Mutational analysis of an antibody Fv designed against a Xanthomonas cupin

Target cupin sequence: MSGAPRVLRARAFTGSRAWEALPVALLDGIGVRIHWTDQPYVWHVNDGQEVFVVLDGQVQMRWRVHGVEQAALLQAGDLFHAPEGTEHVAHPQGPARVLVVERDGSP

Starting Fv sequences: VH: QVQLQQWGAGLLKPSETLSLTCAVYGGSFRFYRWSWIRQPPGKGLEWIGEILENTFPDYNPSLKSRVTMSVDTSKNQFSLKVSSVTAADTAVYFCARARPKRHFLDVWGKGTTVTVSS VL: QSVLTQPPSASGTPGQRVSISCSGSSSNLLFYTVWWYQQLPGTAPKLLIFGDNKRPSGVPDRFSGSKSGTSASLAISGLRSEDEADYYCAAHDFILNATVFGTGTKVTVL

Structure prediction before any mutation:
């Protein structure tokens, strides 16, 4: 079953807790995961690259450049690319589903 | 060089609450998950849980009803409580550091032996 | 039942290659990388492999890892007496929302 093609309906995924993940694939060490959330995450610093895609709902992304906080409201279809070392935090505006693409198992 | 030092009571009677503390030295406390793992005598490793600040605890489903973890950022410490202990809770308990999104445990404490008398 | 299954033991003579299997499922190894830990007698586990096949600084290159589907393997080439230890695979399990450890393999150097 793991090798068969499948359709994942992101709008139908509701987690039992904020930021619950539904894995989509592991592509040569790159994890592709859908997250459901209705609560902010925490400020954190990436130790690798991340692509963050809003699939459903809205997310205010906050990040810092040379210590100065930036923000952008991401609608469904919008993406945020975080290079290594980006300090950032996501604030969903109500329930949201996002796709997170990043390397699994980096130090 | 990050180091974890742990302590707590080593001998308990049934029904008491196990309480352990782990302190973090030589590195950042923020931006990591903090974990507890146990190993009964002669047996394998069992993950108890981990916590990211006081906001996102995750607990082993088999222990969830009896486990509480907490963080004290002012002291760079995190703690484990296990209520209503029995002989089955006898083990060496380890604290460990995990990456916030990747979960692997890269730094471990030396362990605390906890014995629950019969 | 253990979520990740390993053989209980493995052995070899100095200089030989020993391999340890780790069998998981679609709720863990299919979608998440495997980690390996070495536990010397009387000590805490130490991270040996992460990201399926990557070594932390300080781990000799005679330790190597691989994963295919829901099965993973740790190999120790050039076996030495100091490699006598218990070895555990580990991974995230998304159904349990937990870290799971393998059943453990005791490696004996003959």

The site combined a largely nonpolar strand (P23 to L26), a loop rich in aromatic residues (Y41 to D47) and the C-terminal tail (E102 to P107). In the starting design, VL covered the strand, VH covered the loop, and both met the tail. Binder residues are labelled VH or VL and numbered sequentially along each chain; unlabelled residues belong to the target.

All structures and effects were computed, and none was measured in a laboratory. Each variant was compared with the reference, the best design up to that point, which was initially the starting Fv.

1. VH R102->G + VL L30->V + VL F31->I shortened three side chains. VH R102, in CDR-H3, had formed a salt bridge with D47 and contacted the tail. In CDR-L1, VL L30 had touched S2, and VL F31 had covered P23, V24 and A25. These mutations sharply reduced predicted binding. The glycine and valine made only marginal contact, and the isoleucine kept just P23. Lost strand coverage or lost charge pairing could have been responsible.

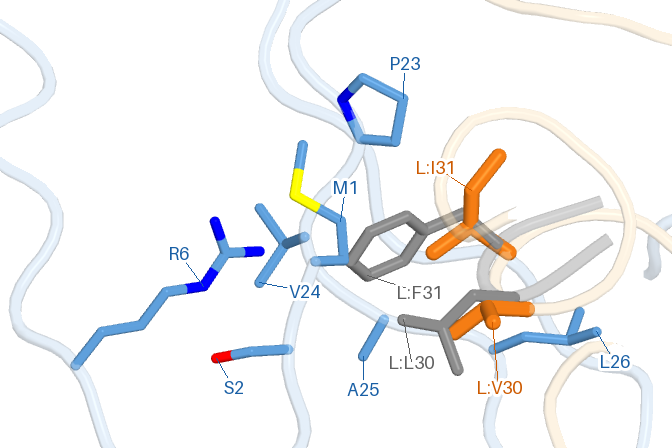
VL F31->I + VL L30->V near S2 and P23 to L26, with old side chains gray, new ones orange and target residues blue. Throughout, dashed lines are the polar contacts of just the one model drawn; the text counts only contacts that most of the models share.

2. VH F104->R + VL Y32->E replaced two rings with charges. VH F104 (CDR-H3) had rested on G105 and S106, while VL Y32 (CDR-L1) had lain against P23 and R33, hydrogen-bonding to the latter. The variant's modelled hold on the target was weaker. The arginine paired with D104 and the glutamate with R33, but these salt bridges apparently did not make up for the lost aromatic packing.

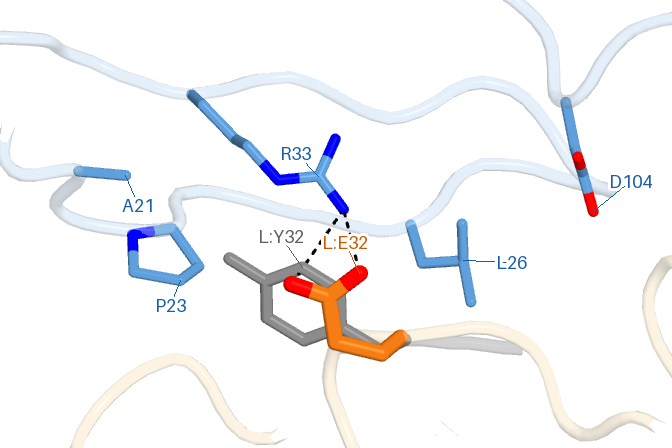
VL Y32->E beside P23 and R33.

3. VH L52->R + VH R99->Y altered a CDR-H2 leucine that touched Y41 and V42 and a CDR-H3 arginine paired with D47. The predicted advantage went to the reference by a wide margin. The variant could not be placed reliably on the target, so its contacts offered no explanation.

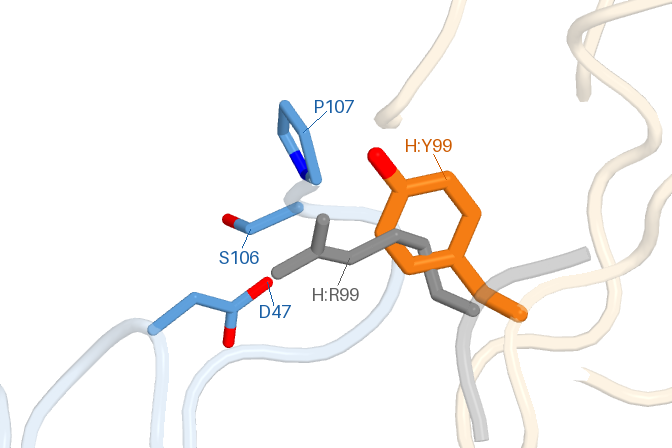
VH R99->Y with D47, S106 and P107.

4. VH F31->H + VL T33->Y + VL F50->P involved both chains. VH F31 (CDR-H1) had covered W43 to V45, VL T33 (CDR-L1) had touched L26 and hydrogen-bonded to D104, and framework residue VL F50 had supported G105 to P107. The combination was predicted to be detrimental to binding. The histidine and tyrosine found new backbone partners, but the threonine's side-chain bond was gone and the proline scarcely reached G105, suggesting a looser grip on the tail.

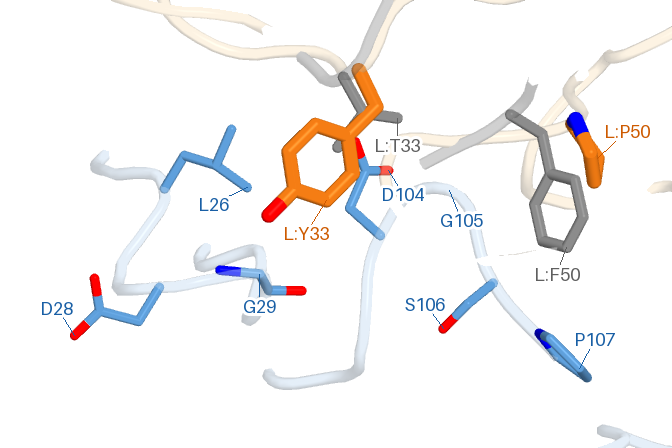
VL T33->Y + VL F50->P near L26, G29 and D104 to P107.

5. VL L30->Y + VL G51->D enlarged the residue against S2 and a CDR-L2 glycine that grazed D104 and G105. In this binder, the pair reduced computed binding. The tyrosine bonded to the G3 backbone and the aspartate paired with R103. However, VL Y32 lost its P23 contact and its R33 hydrogen bond, which may have outweighed those gains.

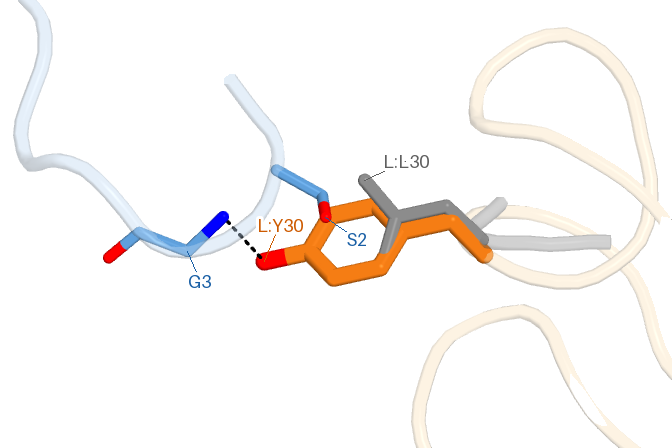
VL L30->Y beside S2 and G3.

6. VH R102->T + VL F94->N replaced an arginine paired with D47 and a CDR-L3 ring lying on P23. The predicted hold was essentially unchanged. The threonine hydrogen-bonded to D104, while the asparagine kept P23 and bonded to the A21 backbone. These contacts plausibly offset the lost salt bridge. The reference was retained.

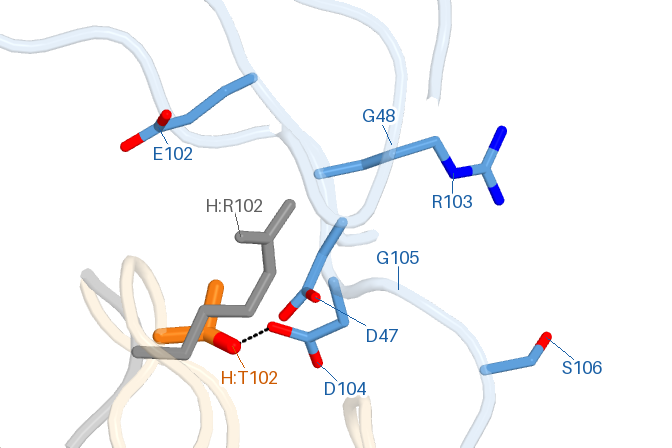
VH R102->T with D47 and E102 to S106.

7. VH R102->Y + VL Y32->D exchanged the same arginine and the tyrosine spanning P23 and R33. The prediction strongly favored the reference. No dependable binding geometry emerged. Since the arginine had been replaceable in variant 6, losing the VL ring was a plausible cause, although a bulky tyrosine in CDR-H3 could also have interfered.

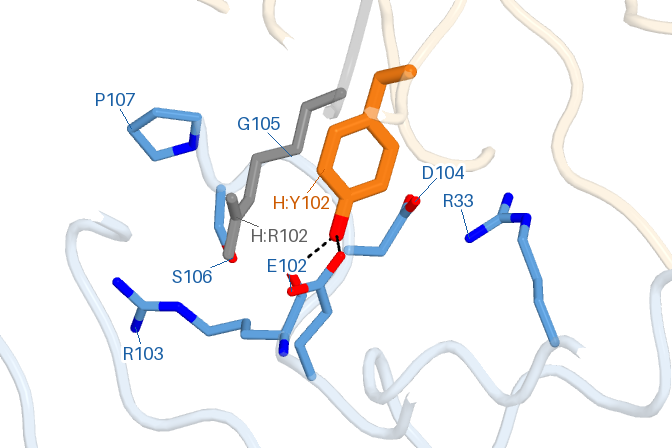
VH R102->Y with R33 and E102 to P107.

8. VH P100->V + VL F31->I changed a CDR-H3 proline that grazed Y41 and the ring covering P23 to A25. The pair was predicted to be highly detrimental. The valine gained packing against Y41, but the isoleucine again reached only P23, and VL Y32 lost its R33 hydrogen bond. A shorter, branched side chain probably could not span the strand as the flat ring had.

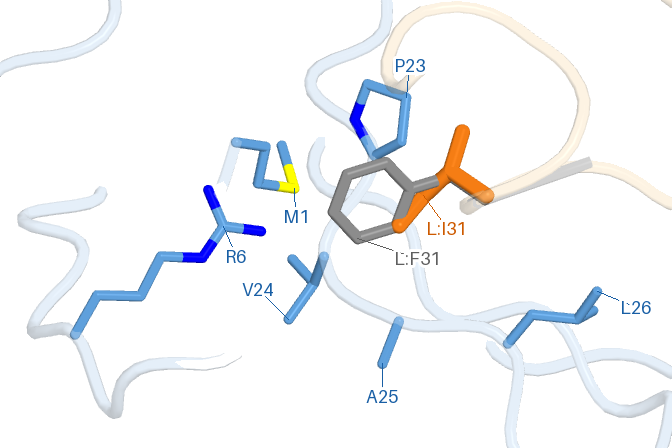
VL F31->I against P23, V24 and A25.

9. VH P100->V + VL H92->Q repeated the proline mutation alongside one at a CDR-L3 residue with no persistent target contact. These mutations did not appreciably alter predicted binding and were not kept. The valine touched Y41 and H44, the glutamine stayed unengaged, and the bond from VL Y32 to R33 was again lost. That loss and the valine thus appeared tolerable, implicating VL F31->I in variant 8.

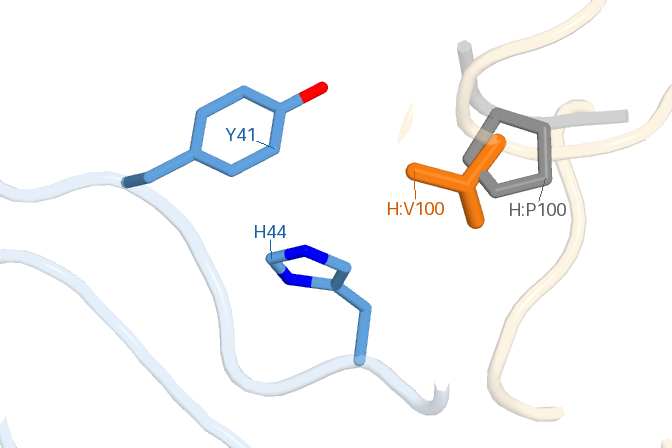
VH P100->V beside Y41 and H44.

10. VL Y32->Q + VL F94->Q substituted amides for two rings that both touched P23. The modelled hold was much weaker. The complex was too uncertain to assign contacts. Proline stacks well against aromatic rings, so removing two at once may have left P23 poorly covered.

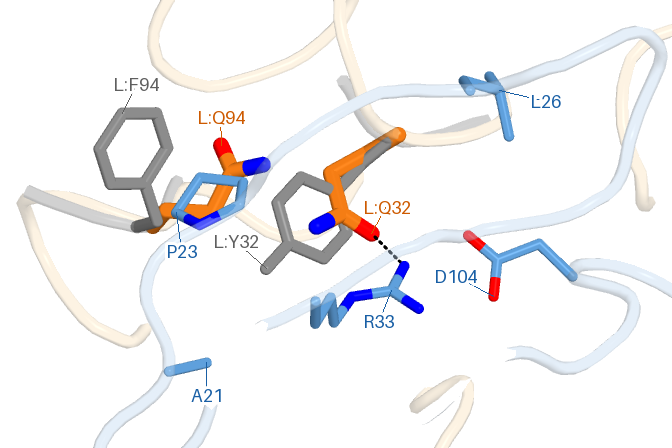
VL Y32->Q + VL F94->Q around A21, P23 and R33.

11. VH F104->L + VL Y32->L put leucine in place of the ring on G105 and S106 and the ring on P23 and R33. The reference had a large predicted advantage. The variant's position on the target was unresolved, but hydrophobicity alone seemed insufficient at one or both sites.

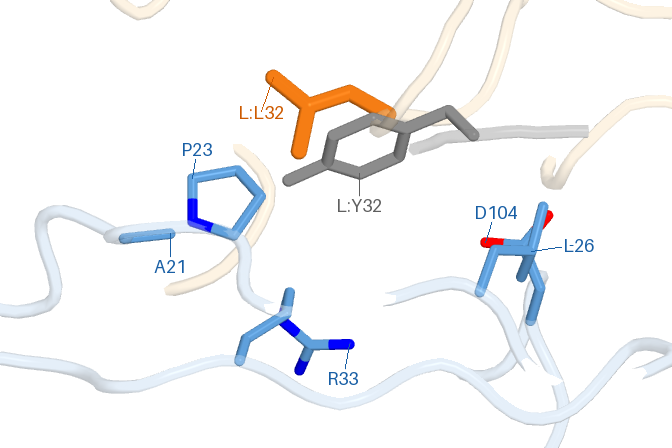
VL Y32->L with P23, L26 and R33.

12. VH F104->M + VL T33->Y changed two residues facing the tail, the first at G105 and S106 and the second at D104. This was predicted to be very harmful to binding. The methionine made no lasting contact, and the tyrosine bonded only to the backbone of D104. Either mutation could have loosened the tail.

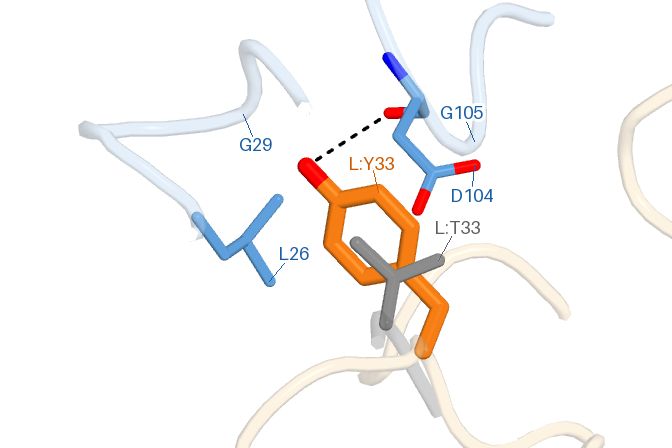
VL T33->Y near L26, D104 and G105.

13. VH F56->S + VL Y32->G removed a CDR-H2 ring set among W19, Y41 and V42, together with the ring on P23 and R33. The mutations greatly reduced expected binding. The serine disengaged and the glycine only brushed L26 and D104, so the likely cost was lost packing at two separate patches.

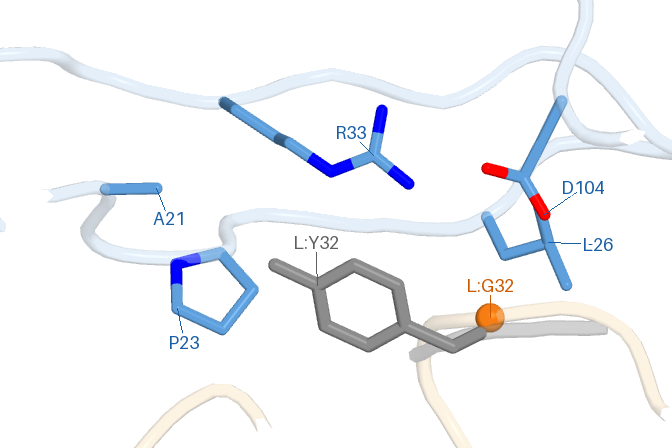
VL Y32->G with P23, L26, R33 and D104.

14. VH F104->N + VL F94->Y placed a small amide where a ring had met G105 and S106, and added a hydroxyl to a ring on P23. The predicted hold was stronger, and this variant became the reference. The asparagine hydrogen-bonded to the S106 backbone, while the tyrosine preserved the P23 contact. The new bond may have suited the tail's accessible backbone, although neither mutation was tested alone.

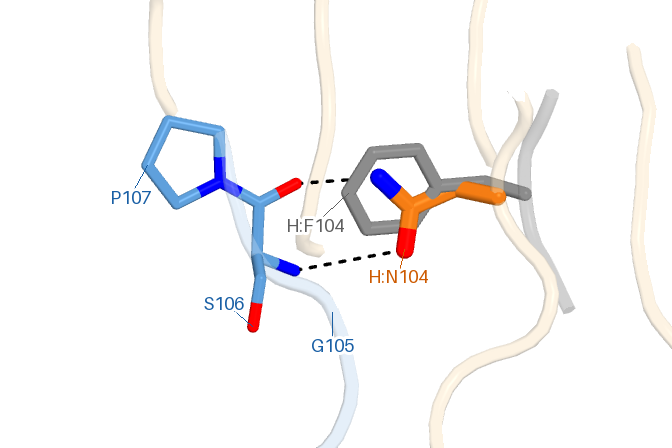
VH F104->N beside G105, S106 and P107.

15. VH T55->R + VH N104->V + VL L30->E altered a CDR-H2 threonine that grazed V42, the new asparagine bonded to S106, and the leucine on S2. The computed advantage went to the variant, which became the reference. The arginine hydrogen-bonded to the backbones of P40 and Y41, and the valine fitted against G105 and P107. VH R99, VH D106 and VL L47 also gained contact with P107, whereas the glutamate hardly met the target. The arginine's reach and closer packing around P107 were both plausible contributors.

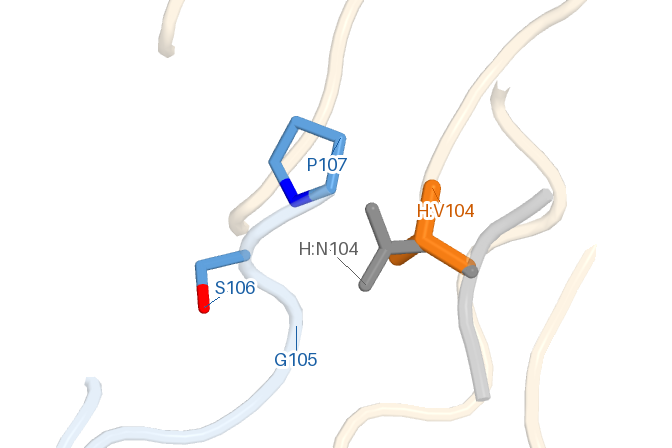
VH N104->V beside G105, S106 and P107.

16. VH D106->V + VL T33->R + VL F50->I changed a CDR-H3 aspartate touching P107, the threonine bonded to D104, and the ring on S106 and P107. The set was predicted to be detrimental. The valine and isoleucine kept P107, but the isoleucine missed S106, and VH K101 lost its hydrogen bond to H44. The new arginine lay close to R103, so charge repulsion may have added to the cost.

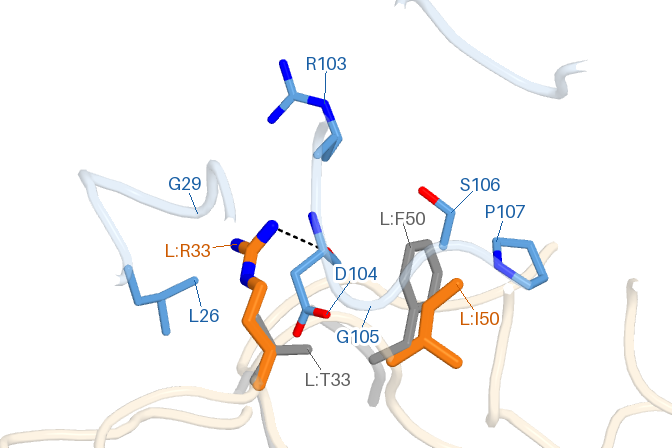
VL T33->R + VL F50->I near L26 and R103 to P107.

17. VH L52->N + VH V104->Y replaced the leucine on Y41 and V42 and the valine on G105 and P107. Together they sharply reduced predicted binding. The tyrosine still engaged the tail, but the asparagine only grazed V42, VH E53 lost that residue, and VH R55 lost both backbone bonds. The leucine had probably helped seat CDR-H2, though the tyrosine's role was not isolated.

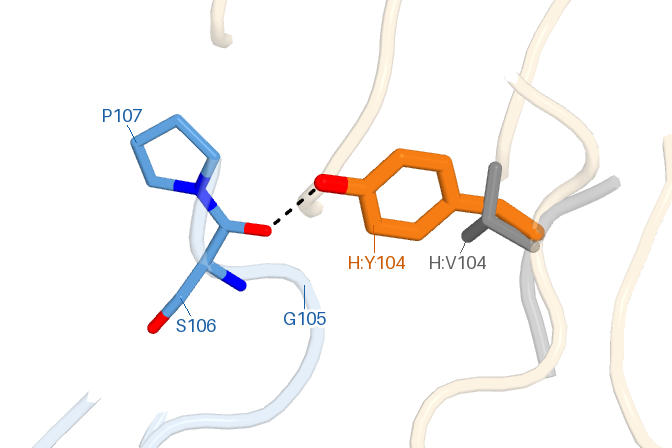
VH V104->Y beside G105, S106 and P107.

Variant 15 was the best design overall, with a confidently modelled interface and predicted binding far better than at the start. It carried VH T55->R + VH F104->V + VL L30->E + VL F94->Y.

Final Fv sequences: VH: QVQLQQWGAGLLKPSETLSLTCAVYGGSFRFYRWSWIRQPPGKGLEWIGEILENRFPDYNPSLKSRVTMSVDTSKNQFSLKVSSVTAADTAVYFCARARPKRHVLDVWGKGTTVTVSS VL: QSVLTQPPSASGTPGQRVSISCSGSSSNLEFYTVWWYQQLPGTAPKLLIFGDNKRPSGVPDRFSGSKSGTSASLAISGLRSEDEADYYCAAHDYILNATVFGTGTKVTVL

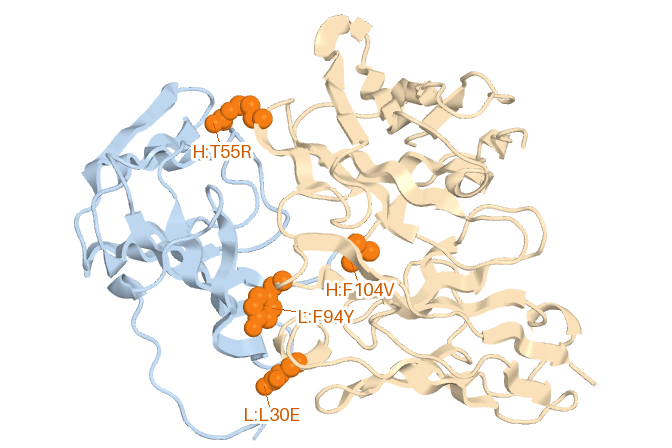
The final complex, with the target pale blue, the binder pale orange and side chains that differ from the start as orange spheres.

On the strand around P23, the predictions favored aromatic side chains at VL F31 and VL Y32, supported by VL Y94. Every variant that replaced VL Y32 fared worse, though always with a second mutation, and its packing appeared to matter more than its hydrogen bond. Around Y41 and V42, they favored hydrophobic VH L52 and VH F56, with a long hydrogen-bond donor at VH 55. VH F31 covered the adjoining W43 to V45.

At the tail, the favored design combined a compact residue at VH 104, a small hydroxyl-bearing residue at VL 33 and a ring at VL 50. Basic VH R99, VH K101 and VH R102 met the acidic cluster of D47, E50 and E102, although threonine was tolerated at VH 102 in one variant and VH K101 was never mutated. The predictions argued against polar replacements at VH 52, bulky or basic ones at VL 33, and giving up aromatic packing to gain salt bridges.